# Antibody edits against the PABC domain of Arabidopsis polyadenylate-binding protein 3

The surface covered by this antibody Fv lies on the PABC domain of Arabidopsis thaliana polyadenylate-binding protein 3. It is mostly helical, with short stretches of loop, and mixes nonpolar side chains and glycines with charged residues.

Target sequence: PISKLTSSLASASPADRTRMLGEQLYPLVERHEPLHVAKVTGMLLEMDQAEILHLMESPEALKSKVSEALDVLRLSVD

Starting design: VH: QITLKESGPTLVKPTQTLTLTCTFSGFSLSTSDLDISWIRQPPGKALEWLALIFSNGFVLNNPSLKSRLTVTKDTSKNQVVLTMTNMDPVDTATYYCARVVGLWIFDYWGQGTLVTVSS VL: DIQMTQSPSSLSTSVGDRVTITCRASQGISSYLAWYQQKPGKAPKLLIYEASTLYSGVASRFSGSGSGTDFTFTISSLQPEDVATYFCQQLNNSDPTFGQGTKLEIK

Predicted structure:
């Protein structure tokens, strides 16, 4: 449940928060993007924690954000 | 311009733990959005991806080596650190750190450091 | 893992000749493939990404083509400084993998 996760995150170090969020977000991203799940998950973890938690609760918002991340990754070469 | 340099021991005995450091110059890890990968190349063989650490600290490891790899960053020293446990002669390779952009594009590489694993 | 198979494993040709190297993926990777040049004792240098896009600062004699599983790298007119090993890399999967390389020499 998100409420329990939020409580655990509040007491965690920054590194532990990123790991905890990543472990929860990864399987959700995989449902939308199985081929690039690892890179997309890492990219989404750069957002604010509140936004990440929202994506975990909203499949439609997550789908949209995954699509945006893929577009950026395909265009991000200097 | 970003410059990367690998450092660490050049000789390691079987079963020992290897620790390698990638040091950056030109920009700081805390002020630059750098994603860094470790890649190795055994003599005369193909490159093998080992790991990626994102600027926010999230780590992806090669699944075939996952239990042996730890990657961390130290923004105060402008460094990324690879630790690889239980070294074996087959792990003899040149180890590189490289910047990752987009989907797995490695555009800046360090010079590499040869690590030999032998008795 | 997606296996990348290059051919030939080595090639010896003359300055000015057209050079062609191929790379085959064990499954479809769309156009998500990169080519690198590596000289002895040096790190790889990125030449081409997304099968055909030339990386900034790379000479125009280098080009790439292909999609799906079959990819080709071409040097239109070989120069002495092009002596190197060339590698392909798929970038369509969470586990990037590399070809074994093609060693290019001058006769």
């Amino acid at each position: 449940p998100i409420s329990k996760l939020t409580s655990s995150l509040a007491s965690a170090s920054p590194a532990d928060r990123t790991r905890m969020l990543g472990e929860q977000l990864y399987p959700l991203v995989e449902r939308h993007e199985p081929l690039h799940v690892a890179k997309v998950t890492g990219m989404l973890l750069e957002m604010d924690q509140a936004e990440i938690l929202h994506l975990m609760e909203s499949p439609e918002a997550l789908k949209s954000k995954v699509s945006e991340a893929l577009d950026v990754l395909r265009l991000s070469v200097d | 311009q970003i410059t990367l340099k690998e450092s660490g021991p050049t000789l390691v005995k079987p079963t020992q733990t290897l620790t390698l450091t990638c040091t950056f110059s030109g920009f700081s890890l805390s002020t630059s959005d750098l994603d860094i990968s470790w890649i190795r190349q055994p003599p005369g063989k193909a490159l093998e991806w080992l790991a990626l650490i994102f600027s926010n600290g999230f780590v992806l490891n090669n699944p075939s080596l996952k239990s042996r790899l730890t990657v961390t960053k130290d923004t105060s020293k402008n460094q990324v650190v690879l630790t690889m446990t239980n070294m074996d002669p087959v792990d003899t390779a040149t180890y590189y750190c490289a910047r990752v952009v987009g989907l797995w594009i490695f555009d800046y590489w360090g010079q590499g450091t040869l690590v030999t694993v032998s008795s | 893992d997606i296996q990348m198979t290059q051919s030939p494993s080595s090639l010896s040709t003359s300055v000015g000749d057209r050079v062609t190297i191929t790379c085959r993926a064990s499954q479809g990777i769309s156009s998500y493939l990169a080519w690198y040049q590596q000289k002895p004792g040096k790190a790889p240098k990125l030449l081409i990404y997304e099968a055909s896009t030339l990386y900034s600062g790379v000479a125009s004699r280098f080009s790439g083509s292909g999609s799906g599983t079959d990819f080709t790298f071409t040097i239109s007119s070989l120069q002495p400084e092009d002596v190197a090993t060339y590698f392909c890399q798929q970038l369509n999967n969470s586990d990037p993998t590399f070809g074994q390389g093609t060693k290019l020499e001058i006769k």

All structures here were predicted, and every change in binding was computed from them rather than measured. H: and L: mark the antibody's heavy and light chains, numbered sequentially along each; residues without a prefix belong to the target. The starting design could not be placed reliably on the target.

Design 1. H:p.Ser55His, in CDR-H2, was predicted to impair binding relative to the start. A small hydroxyl side chain became a larger ring, but neither version had a dependable binding position, so contacts could not explain the result.

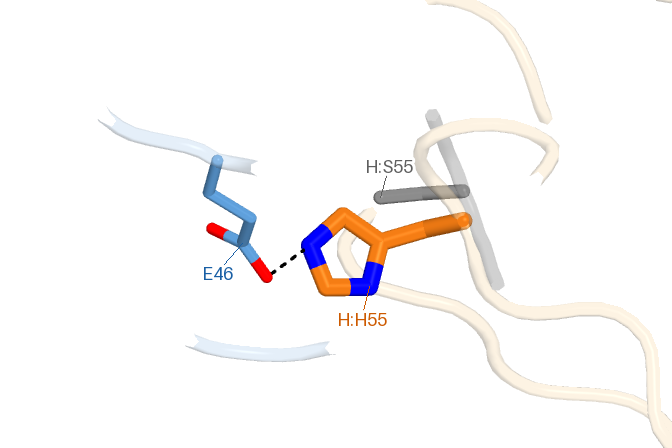
H:p.Ser55His near Glu46, with the old side chain gray, the new one orange and the target residue blue. Each close-up shows one of several predicted models, with close polar atoms joined by dashes; some don't hold up in repeat predictions, and the text doesn't count them.

Design 2. With H:p.Gly102Ile/L:p.Tyr49Ile, computed binding went down. The edits put a branched side chain on a flexible CDR-H3 position and removed an aromatic ring from the light-chain framework. The complex remained uncertain, and neither edit could be singled out.

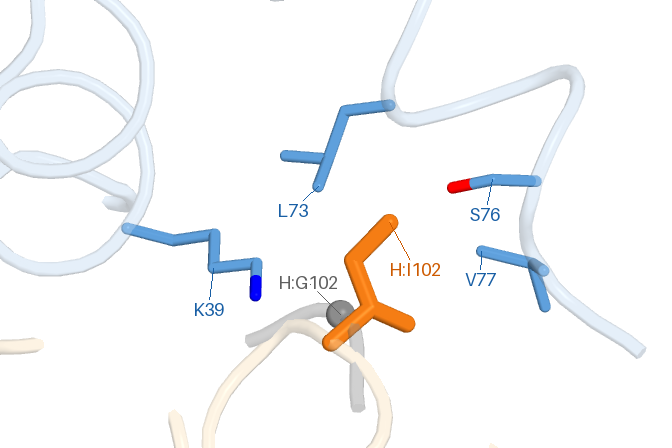
H:p.Gly102Ile with Lys39, Leu73, Ser76 and Val77, the old binder overlaid on the new pose.

Design 3. The predicted effect of H:p.Gly102Arg/L:p.Asn93Ile was negative. CDR-H3 gained a long, charged side chain and CDR-L3 exchanged an amide for a hydrocarbon. There was again no trustworthy interface to interpret, and the start remained the best design so far.

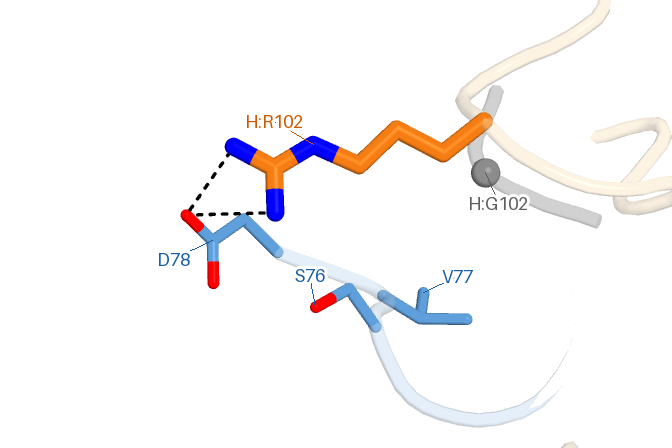
H:p.Gly102Arg with Ser76, Val77 and Asp78, the old binder overlaid on the new pose.

Design 4. With H:p.Phe58Trp/H:p.Leu60Val, both in CDR-H2, computed binding went up sharply. The antibody now took a defined position, with H:Trp58 lying against Gly22, Tyr26, Thr41, Gly42 and Leu45, and H:Val60 against Ala38. Glycines leave open space on a helix face, which a broad indole ring plausibly fills well, although the edits' contributions were not separated. Both were carried forward.

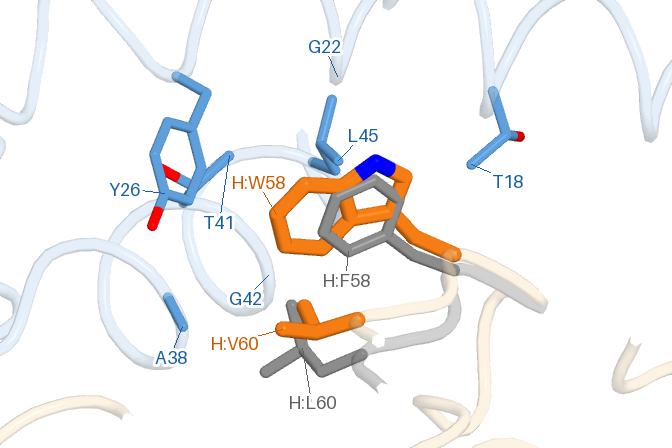
H:p.Phe58Trp/H:p.Leu60Val among Thr18, Gly22, Tyr26, Ala38, Thr41, Gly42 and Leu45.

Design 5. H:p.Trp58Phe/H:p.Trp104Phe was predicted to impair binding greatly compared with design 4. H:Phe58 still met Gly22, Thr41 and Leu45 but no longer reached Tyr26 or Gly42. In CDR-H3, H:Phe104 retained contact with Lys39 and added Ala38, while H:Val100 also met Lys39. L:Tyr49 lost its hydrogen bond to Ser76. Poorer coverage of the helices may have outweighed the gains, but either smaller ring could have contributed.

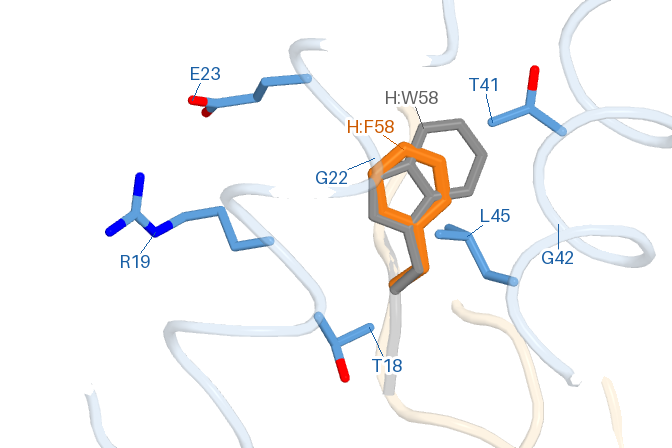
H:p.Trp58Phe with target residues including Thr18, Gly22, Thr41 and Leu45.

Design 6. H:p.Val60Leu/L:p.Asn93His had a strongly negative predicted effect. H:Val60 had rested on Ala38 and L:Asn93 on Leu35. With both side chains enlarged, the antibody could no longer be placed with confidence, leaving the cause unresolved.

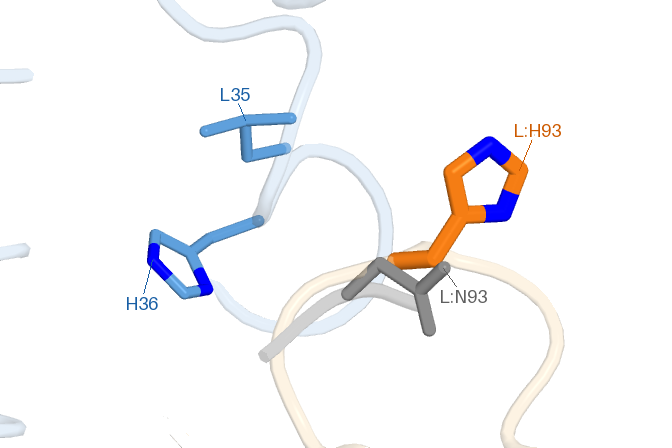
L:p.Asn93His beside Leu35 and His36.

Design 7. Computed binding fell steeply with H:p.Ser55Tyr/H:p.Leu103Thr. Previously, H:Ser55 had hydrogen-bonded to Glu46, and H:Leu103 had nestled against His36 and Leu73. Tyrosine may have been too long for the first role and threonine too short and polar for the second, but the new complex was too uncertain to confirm either idea.

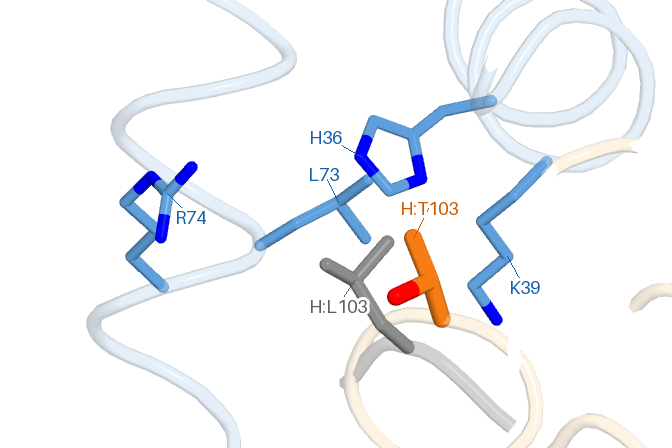
H:p.Leu103Thr among His36, Lys39, Leu73 and Arg74.

Design 8. H:p.Leu52Tyr/L:p.Leu91Phe was predicted to impair binding. In CDR-H2, H:Tyr52 turned a marginal contact with Lys39 into packing and a hydrogen bond, while in CDR-L3, L:Phe91 only grazed His36, as leucine had. However, H:Val101 lost Val77, H:Trp104 lost Lys39, and L:Tyr49 lost its bond to Ser76. The local gain apparently came at the expense of fit elsewhere.

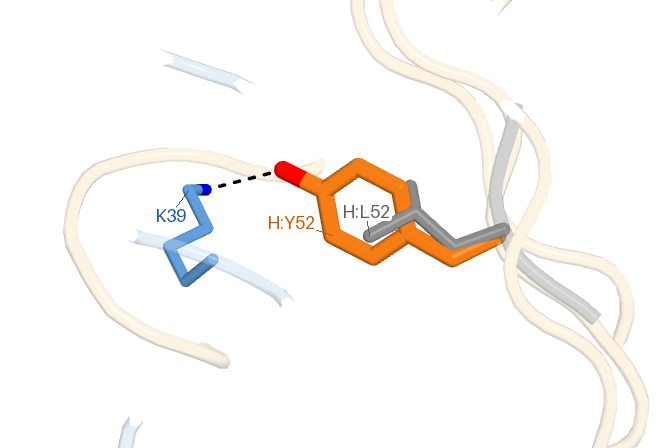
H:p.Leu52Tyr next to Lys39.

Design 9. L:p.Tyr55His, in CDR-L2, was predicted to improve binding over design 4. Tyrosine had scarcely reached Asp78, whereas histidine hydrogen-bonded to it. L:Tyr49 also gained packing and a hydrogen bond with Asp78, suggesting that the smaller polar ring let this acidic end of the target settle against the light chain. The edit was kept.

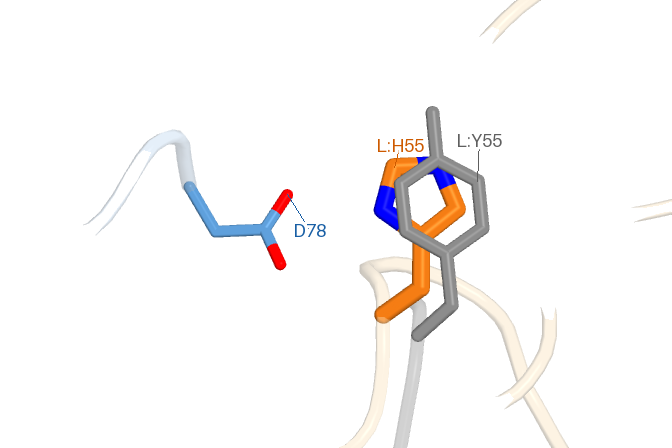
L:p.Tyr55His next to Asp78.

Design 10. For L:p.Leu91Asn/L:p.Ser94Asp, both in CDR-L3, the predicted effect was positive relative to design 9. L:Asn91 replaced a glancing contact with a hydrogen bond from its backbone to His36. L:Asp94 kept serine's backbone-to-backbone bond with Leu35 and its contacts with Ala38, traded another bond to the Leu35 backbone for one to that of Val37, and added packing against His36.

Aspartate is well suited to accepting bonds from exposed backbone amides where a helix begins, which may apply here. Elsewhere, H:Trp58 gained Thr18 and Ala38, and L:Tyr32 gained His36, although L:Tyr49 lost its bond to Ser76. The pair was carried forward in the best design so far.

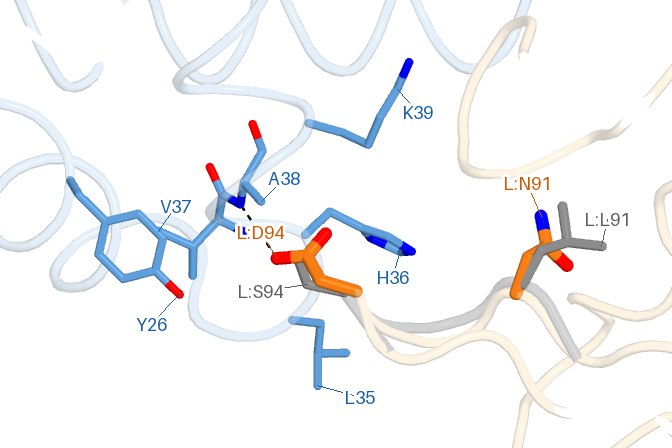
L:p.Leu91Asn/L:p.Ser94Asp with Tyr26 and the stretch from Leu35 to Lys39.

Design 11. With H:p.Val100Trp/L:p.Ser56Glu, computed binding dropped far below that of design 10. H:Val100 had only brushed Lys39, and the backbone of L:Ser56 had hydrogen-bonded to Asp78. Tryptophan might have crowded CDR-H3, or glutamate might have repelled Asp78, but no reliable complex emerged to show what happened.

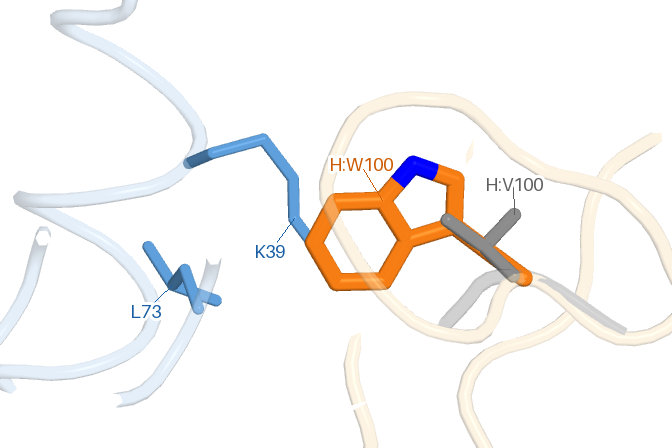
H:p.Val100Trp near Lys39 and Leu73, the variant overlaid on the earlier design's pose.

Design 12. H:p.Val60Trp/L:p.Ser56Glu left computed binding about the same. H:Trp60 retained Ala38 and added Tyr26, while L:Glu56 kept the backbone bond to Asp78 but brought a like charge close to it. L:Asp94 gained a bond to the Lys39 backbone, and L:Asn93 lost Leu35. Gains and costs may have cancelled, and neither edit was kept. Glutamate's tolerance here makes H:Trp100 the likelier problem in design 11.

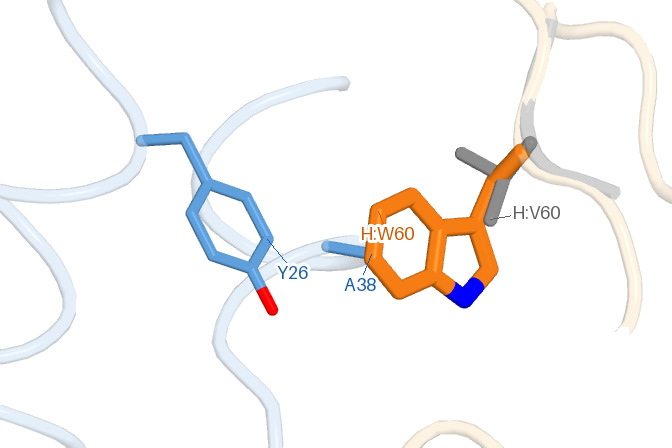
H:p.Val60Trp beside Tyr26 and Ala38.

Design 13. H:p.Asp35Tyr, in CDR-H1, was predicted to impair binding severely. A salt bridge to Lys39 gave way to simple packing. H:Leu52 also came against Lys39, but L:His55 and L:Ser56 lost their bonds to Asp78. Extra contact around the lysine seemingly could not replace a partner for its charge.

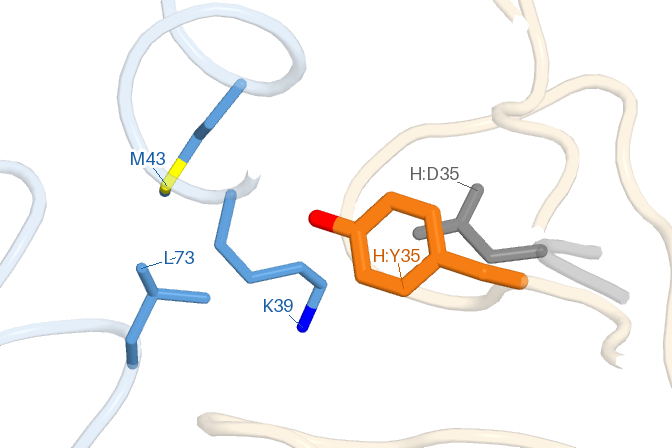
H:p.Asp35Tyr with Lys39, Met43 and Leu73.

Design 14. The predicted effect of H:p.Leu103Phe, in CDR-H3, was strongly negative. Phenylalanine met His36 and Leu73 just as leucine had, so its own contacts did not explain the drop. H:Trp58 lost Thr18 and L:Ser56 lost its bond to Asp78, hinting that the rigid ring shifted the wider interface.

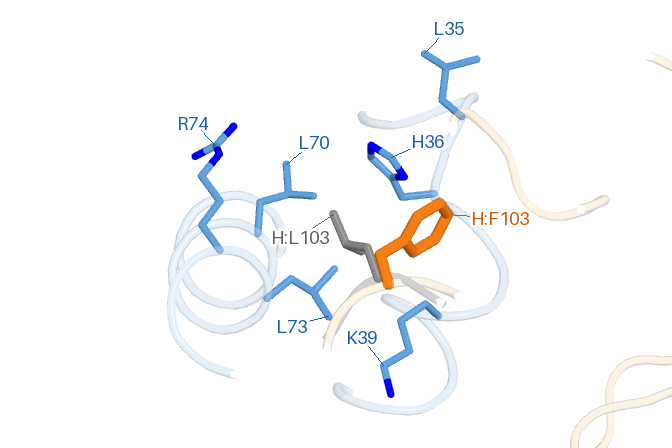
H:p.Leu103Phe among Leu35, His36, Lys39, Leu70, Leu73 and Arg74.

Design 15. Computed binding was essentially unchanged by H:p.Val60Phe. Like valine, phenylalanine rested on Ala38 and found no further partner. Together with design 12, this suggested that the position had room for bulk but gained little from it. Valine stayed.

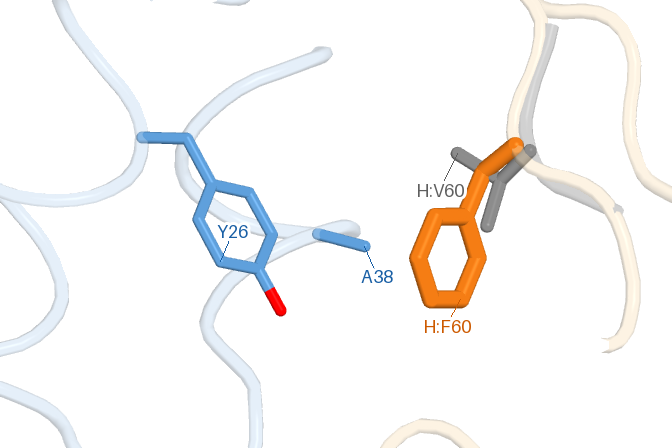
H:p.Val60Phe beside Tyr26 and Ala38.

Design 10 was the best overall, with predicted binding far above the start. It carried H:p.Phe58Trp/H:p.Leu60Val/L:p.Tyr55His/L:p.Leu91Asn/L:p.Ser94Asp.

Final design: VH: QITLKESGPTLVKPTQTLTLTCTFSGFSLSTSDLDISWIRQPPGKALEWLALIFSNGWVVNNPSLKSRLTVTKDTSKNQVVLTMTNMDPVDTATYYCARVVGLWIFDYWGQGTLVTVSS VL: DIQMTQSPSSLSTSVGDRVTITCRASQGISSYLAWYQQKPGKAPKLLIYEASTLHSGVASRFSGSGSGTDFTFTISSLQPEDVATYFCQQNNNDDPTFGQGTKLEIK

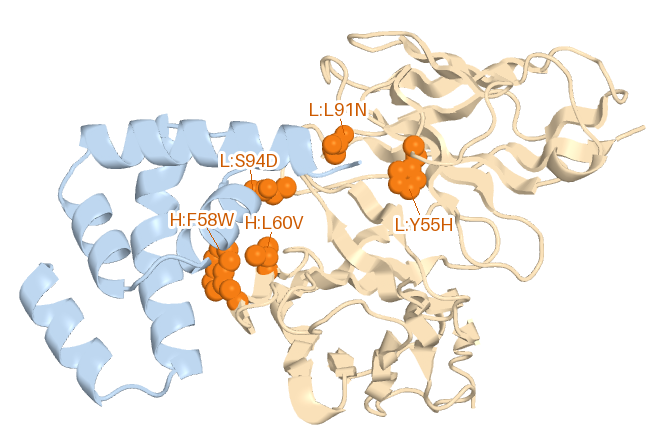
The whole final complex, with the target pale blue, the binder pale orange and side chains that differ from the start as orange spheres.

Against this target, the predictions favor a broad aromatic ring, H:Trp58, over the helical patch around Gly22 and Gly42, and an acidic H:Asp35 opposite Lys39. They also favor an aliphatic H:Leu103 against His36 and Leu73, and a compact hydrogen-bonding ring, L:His55, beside L:Tyr49 at Asp78. The polar pair L:Asn91 and L:Asp94 suited the stretch from Leu35 to Ala38, while small polar H:Ser55 and H:Asn56 bonded to Glu46 in the modelled interface.

The predictions argue against removing the charge partner of Lys39 or replacing H:Leu103 with phenylalanine. Designs that enlarged H:Leu52, H:Ser55, H:Val100 or H:Gly102 also lost computed binding, though most carried a second edit. Aromatic replacements for H:Val60 were tolerated without benefit, so added bulk is best judged by its predicted effect across the whole interface.